Side-chain changes in a minibinder against ribosomal RNA small subunit methyltransferase G

The target was ribosomal RNA small subunit methyltransferase G from Corynebacterium glutamicum: MLYRSISCPKGTFFMTTPPAAAEIFGDNLEKAIAYHESLATDGSVRGFIGPREVPRLWDRHILNCGVIGEAMDEGISVADIGSGAGLPGIPLAIARPDLNITLIEPLLKRSVYLNEVKEALNLDNVTVIRGRAEEKVVRKQVGLVDIVTSRAVAPLGKLATWSLPLVKIGGRMVAMKGSSVEEEIERDAKEIRKAGGTDIKVYTVGEALLSEPTTLISIRREK

The starting design was an 85-residue minibinder: DDYSELSEEDIEKVEEIIHKVIIEVDGNVTDSNKDKIRKEILKRLRENGVDTSKMENMKISAFKIGKHYIFIFELGVFIVTTLFL

This is the structural model for those sequences.
Amino acid sequence: MLYRSISCPKGTFFMTTPPAAAEIFGDNLEKAIAYHESLATDGSVRGFIGPREVPRLWDRHILNCGVIGEAMDEGISVADIGSGAGLPGIPLAIARPDLNITLIEPLLKRSVYLNEVKEALNLDNVTVIRGRAEEKVVRKQVGLVDIVTSRAVAPLGKLATWSLPLVKIGGRMVAMKGSSVEEEIERDAKEIRKAGGTDIKVYTVGEALLSEPTTLISIRREK
Amino acid sequence: DDYSELSEEDIEKVEEIIHKVIIEVDGNVTDSNKDKIRKEILKRLRENGVDTSKMENMKISAFKIGKHYIFIFELGVFIVTTLFL
Repeated sequence: MLYRSISCPKGTFFMTTPPAAAEIFGDNLEKAIAYHESLATDGSVRGFIGPREVPRLWDRHILNCGVIGEAMDEGISVADIGSGAGLPGIPLAIARPDLNITLIEPLLKRSVYLNEVKEALNLDNVTVIRGRAEEKVVRKQVGLVDIVTSRAVAPLGKLATWSLPLVKIGGRMVAMKGSSVEEEIERDAKEIRKAGGTDIKVYTVGEALLSEPTTLISIRREK
Repeated sequence: DDYSELSEEDIEKVEEIIHKVIIEVDGNVTDSNKDKIRKEILKRLRENGVDTSKMENMKISAFKIGKHYIFIFELGVFIVTTLFL
């Protein structure tokens, strides 16, 4: 499947939509393309995406985030902590319109952008909350969800202390991680257990569609 | 099986015709005029020798995010995306 992007008449640029996007986003592919174009232009100007990342928006940001719902049950509630410009929460919401997704983001400029995307793409399954996941007022506002997800920029132990209090007992935190995830598990095991985490699993998703599948760590909330 | 791929010349015609139609409507692409825009694009493509038999169900999507208008034209396996300011 071949996709092209062009600009309207004052300039011309070509942007190829990868075939995997059609598989991941299905009937909502146009929303994923619109989000990509917004990040590539407005998101770059506003400083949410570095200029060197713009050519990699599909393969390093949107596709790998879009697949994280592969093992998620239908219709469950999900919170994305530290959502930033919407990663992974917006790609997940587009790929899985059945999920009820809350985006938690402390920075004003980013939360304003998230609301712009939510409104423009008619993402009725998305709620934006400005604040930090560890704040008492945010936790009360969000309540308990089935899954807390993140594209982690923090050590696993810290992520567990922020994530698990928002997770229903028996629910899970599900974080995107790189190659060092096993080292983080060993290092942070005590902090994870103290936060109420158990049953740690590491797995990959998007294997049939992505050249570099997404690595996920899943931790169950016991108490 | 490469039967469904458009030639480079036909792709250029599709892009040019879409640009012209978007300019002519001054970027005003709405749910109420999408059918008219679709018909006009297909008409001009046929006039320029492009086989449109697999494009009759062209889907047109329009989004405004911030200050940017994004138009997406789904022509079967071929998609044209435009940015309008």

In the starting model, the binder's strands lay across a helical surface that included target Glu30, Ala34, Glu37, Asp42 and Leu121. Its first helix and third strand also met the target's N-terminal segment, around Arg4 to Pro9. All structures and outcomes here were computed, and no affinity was measured. Each trial made one change to the template, meaning the best design up to that point.

The first trial, H68R, gave a predicted gain. On the binder's second strand, His68 had merely rested against target Asp42. Arginine, longer and positively charged, formed a salt bridge with that residue and a hydrogen bond to target Thr41. The pose shifted and the first helix lost some contacts, but the variant became the template.

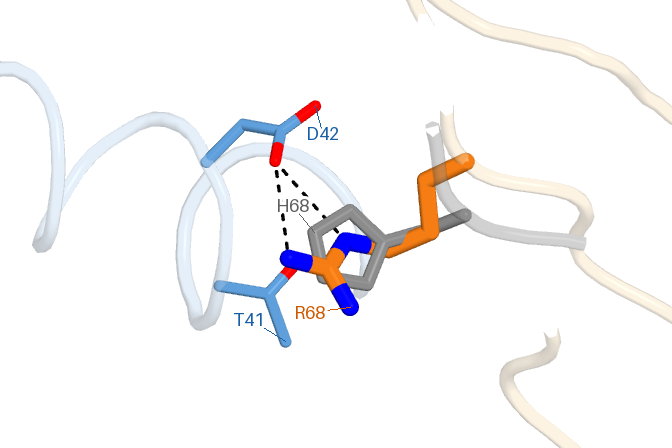
H68R is shown with the old side chain in gray, the new one in orange, and target Thr41 and Asp42 in blue. Each close-up shows one of several predicted models, with close polar atoms joined by dashes; the text goes by what most predictions agree on, which may be fewer bonds.

With T81V, predicted affinity increased greatly. Thr81, on the binder's third strand, had touched target Glu37. Valine lay against target Phe13 and Met15 and made a backbone hydrogen bond with Phe13. Replacing a hydroxyl with a methyl probably suited these nonpolar neighbors and favored the strand pairing. The change was kept.

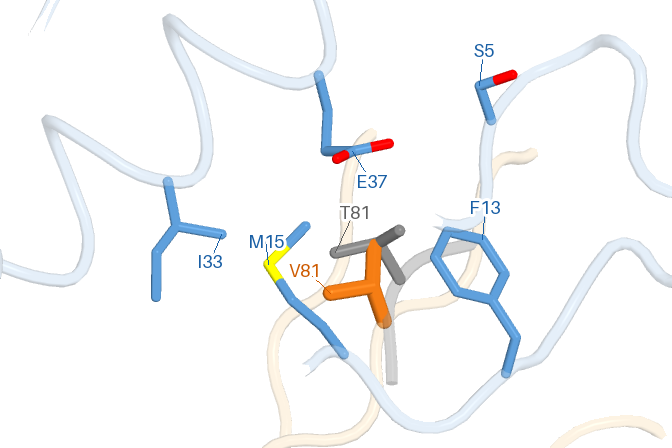
T81V is shown with target Ser5, Phe13, Met15, Ile33 and Glu37.

The reversal R68H made the modelled interaction weaker. Histidine still touched target Asp42 but gave up the salt bridge and the hydrogen bond to target Thr41, suggesting that these still mattered with binder Val81 present. The template kept arginine.

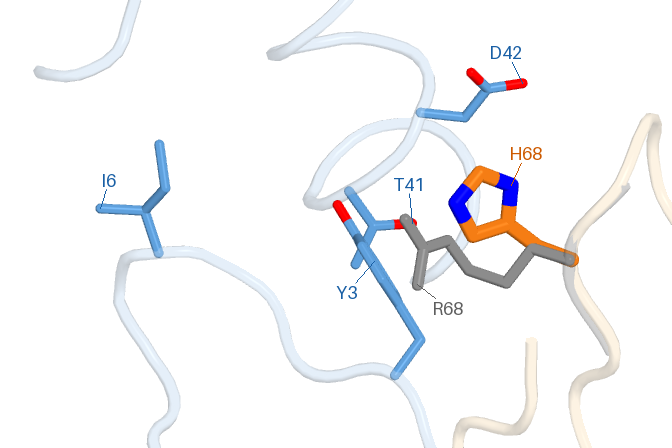
R68H appears with target Tyr3, Ile6, Thr41 and Asp42.

V14W brought a large predicted loss. Val14, in the binder's first helix, had leaned on target Phe14, whereas tryptophan found no steady partner. The binder moved, and its Ile11 and Glu15 also left that ring. The indole was probably too bulky for this cluster.

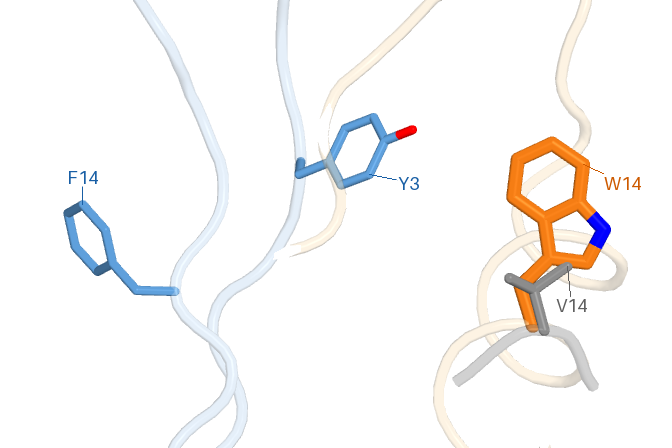
V14W is drawn with target Tyr3 and Phe14.

After F78E, predicted affinity decreased sharply. Phe78 of the binder's third strand had also touched target Phe14. In a shifted pose, glutamate hydrogen-bonded to target Thr17 and paired its backbone with target Met15, while binder Leu6 and Val14 lost the ring. The new polar bonds apparently could not replace the nonpolar packing.

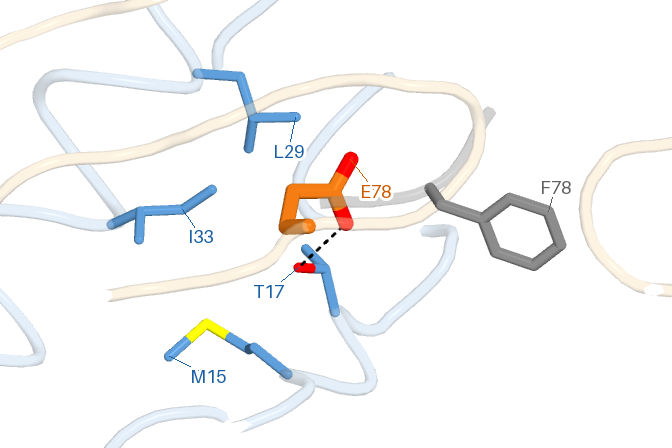
F78E is shown with target Met15, Thr17, Leu29 and Ile33, the old binder laid onto the new pose.

E15F produced a predicted loss. Glu15, in the binder's first helix, had lain along target Thr12 to Phe14 and hydrogen-bonded to the Phe14 backbone. Phenylalanine reached target Ile6 and Cys8, but its side chain could not make that bond, and binder Leu6, Val14 and Ile18 lost contacts.

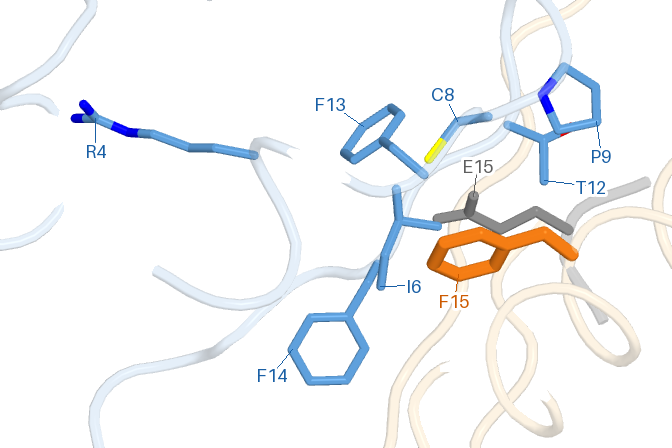
E15F appears among target residues including Ile6, Cys8, Thr12, Phe13 and Phe14.

L6F left predicted affinity about the same. Either side chain at this binder loop position touched target Phe14. Binder Leu75 now reached the ring too, without evident benefit, and the template kept leucine.

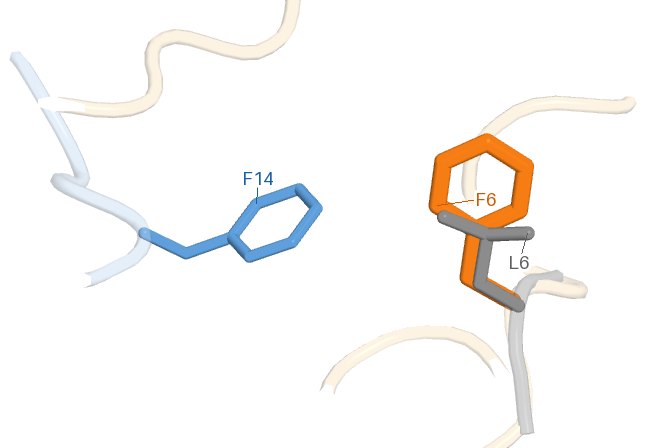
L6F is shown with target Phe14.

G66Y made the modelled interaction much weaker. Gly66, in a binder loop, had only grazed target Glu116. Tyrosine met both Glu116 and Arg46 of the target, but the pose changed and binder Leu6 and Val14 came away from target Phe14. The loop may have needed glycine's small size or backbone freedom.

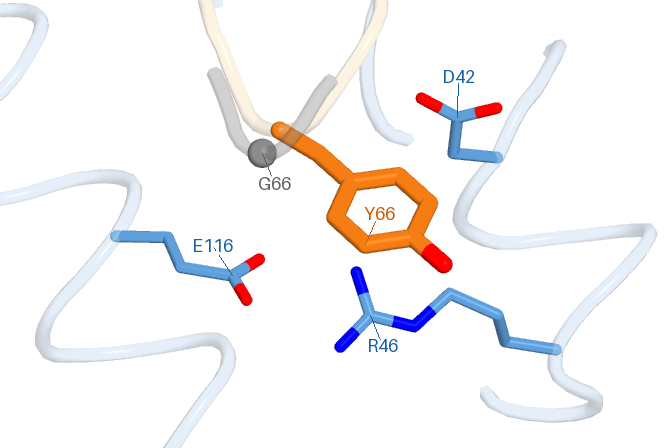
G66Y is drawn with target Asp42, Arg46 and Glu116.

H19I led to a large predicted loss. His19, in the binder's first helix, had touched target Gly11 and hydrogen-bonded to target Thr12. Isoleucine, whose side chain cannot form such a bond, held no lasting contact, and the binder settled differently.

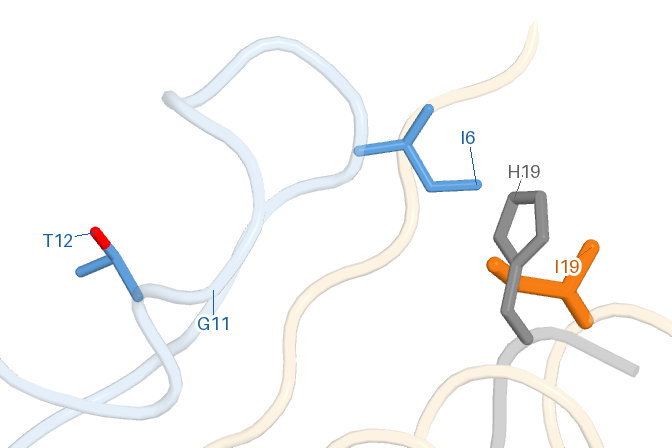
H19I appears with target Ile6, Gly11 and Thr12.

With V80Y, predicted affinity decreased greatly. Val80, on the binder's third strand, had sat against target Phe14, whereas tyrosine only brushed target Tyr3 in a displaced pose. Binder Leu6, Ile11 and Val14 all lost target Phe14, as though the larger side chain had crowded it out.

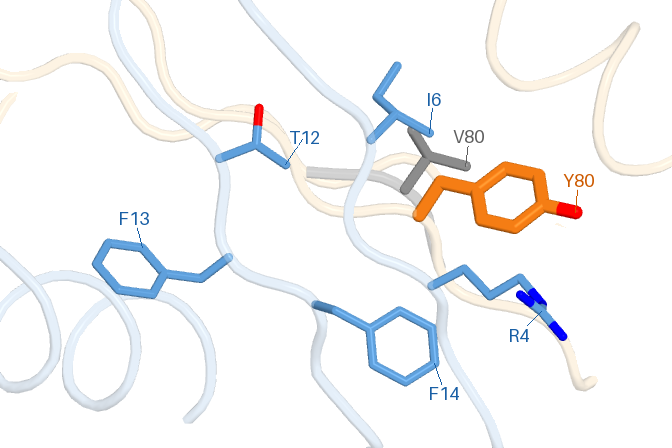
V80Y is shown with target Arg4, Ile6, Thr12, Phe13 and Phe14.

F63K gave a large predicted loss. Phe63, on the binder's first strand, had spanned target Glu30, Lys31, Ala34 and Leu121. The variant could not be placed with confidence, so no new contacts explained the result, although the loss of a broad nonpolar face was a plausible cause.

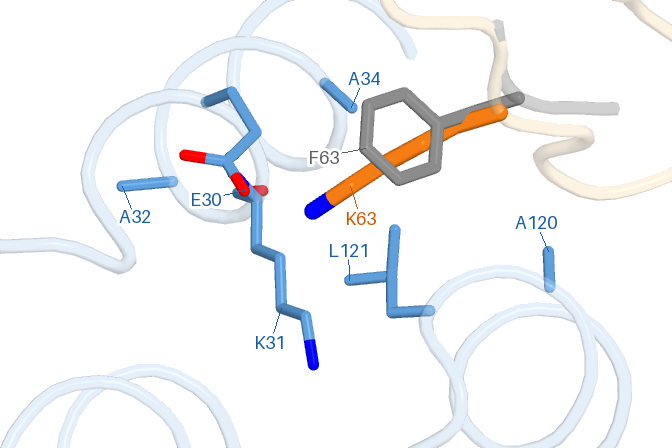
F63K is laid onto the earlier design's pose, with target residues including Glu30, Lys31, Ala34 and Leu121.

L83H made the modelled interaction stronger. Leu83, on the binder's third strand, had paired its backbone with target Gly11 and touched target Phe13 and Glu37. Histidine preserved all this, reached target Thr41 and hydrogen-bonded to Glu37. A polar ring probably suited this partly aromatic, partly acidic spot. The change entered the template.

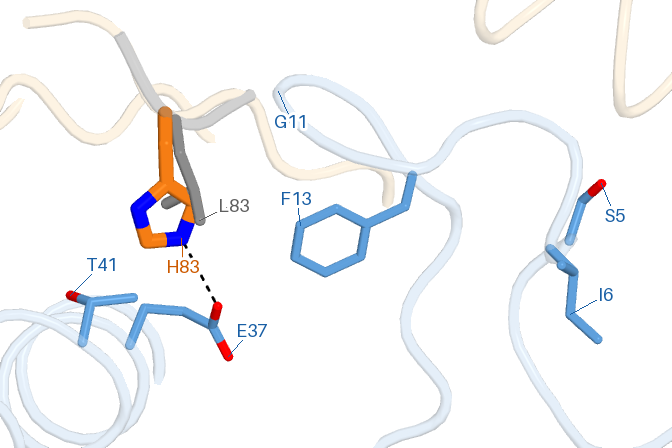
L83H appears among target residues including Gly11, Phe13, Glu37 and Thr41.

L6V made no appreciable difference to predicted affinity. The shorter valine lost leucine's contact with target Phe14, which suggested that this loop contact was dispensable. The change was not carried forward.

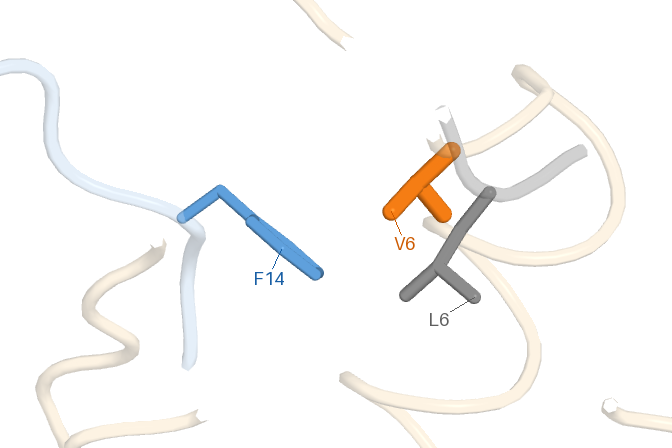
L6V is drawn with target Phe14.

F63K, tried again on the template containing His83, gave a predicted loss. This time lysine formed a salt bridge with target Glu30 and still touched target Ala34 and Leu121, though no longer Lys31. A close approach of like charges between binder Glu74 and target Glu30 also disappeared. Even so, better charge pairing seemed not to make up for the ring.

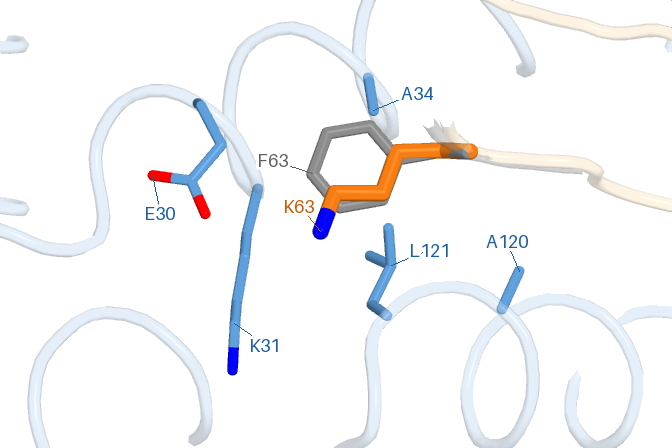
F63K is shown with target Glu30, Lys31, Ala34, Ala120 and Leu121.

After H19N, the modelled interaction was essentially unchanged. Asparagine touched target Lys10 in place of Gly11 and kept the hydrogen bond to target Thr12. Set beside the isoleucine result, this suggested that the bond mattered more than the ring. Histidine stayed in the template.

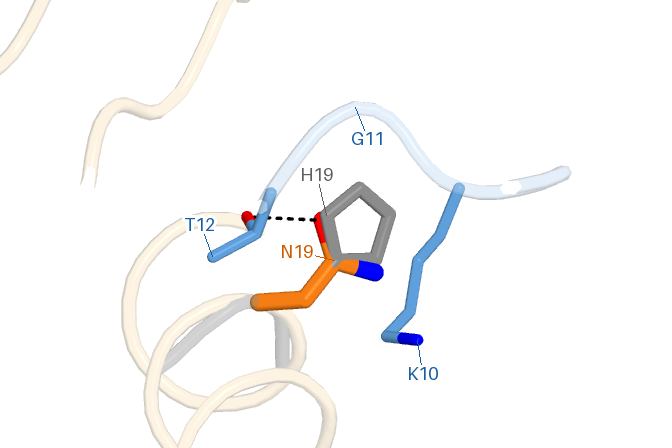
H19N appears with target Lys10, Gly11 and Thr12.

V80T decreased predicted affinity sharply. In a shifted pose, threonine met target Ser5, Ile33 and Glu37 and paired its backbone with target Ile6. Valine's contact with target Phe14 vanished, as did those of binder Leu6, Ile11 and Val14. Since threonine is about the size of valine, polarity was the likely cause here.

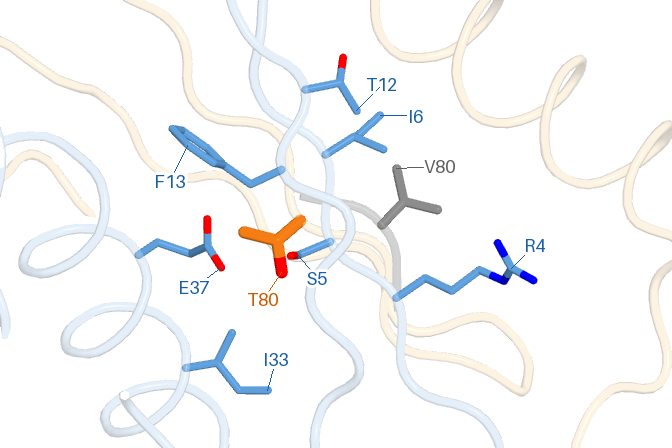
V80T is drawn among target residues including Ser5, Ile6, Ile33 and Glu37.

L6F, repeated on the newer template, again left predicted affinity about level. Phenylalanine kept leucine's contact with target Phe14, and binder Leu75 joined in as before. The template stayed as it was.

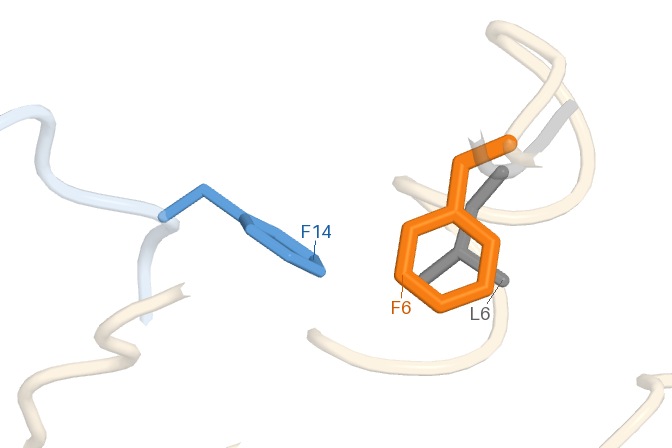
L6F appears with target Phe14.

The best design overall carried H68R+T81V+L83H, a large predicted gain over the start, and had a confidently modelled interface: DDYSELSEEDIEKVEEIIHKVIIEVDGNVTDSNKDKIRKEILKRLRENGVDTSKMENMKISAFKIGKRYIFIFELGVFIVVTHFL

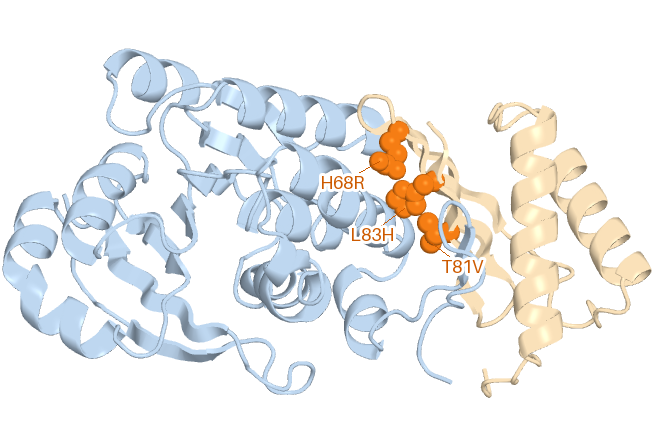
The whole final complex is shown with the target in pale blue, the binder in pale orange, and the side chains changed by H68R+T81V+L83H as orange spheres.

The predictions favored a binder that paired its third strand with the target backbone from Gly11 to Met15 and surrounded target Phe14 with nonpolar side chains. On the binder, this meant compact valines at 14 and 80, phenylalanine at 78, and valine at 81 facing target Phe13 and Met15. In the first helix, hydrogen-bonding side chains were preferred: glutamate at 15, and histidine or asparagine at 19. Binder position 6 tolerated each nonpolar residue tried.

Against the target's helices, the models favored binder Phe63 over target Ala34 and Leu121, binder Arg68 beside target Thr41 and Asp42, and binder His83 beside target Glu37. They disfavored large aromatic residues at binder positions 14, 15, 66 and 80, threonine at 80 or 81, isoleucine at 19, and a charge in place of the ring at 63 or 78. New contacts elsewhere brought no predicted gain when the packing around target Phe14 came apart.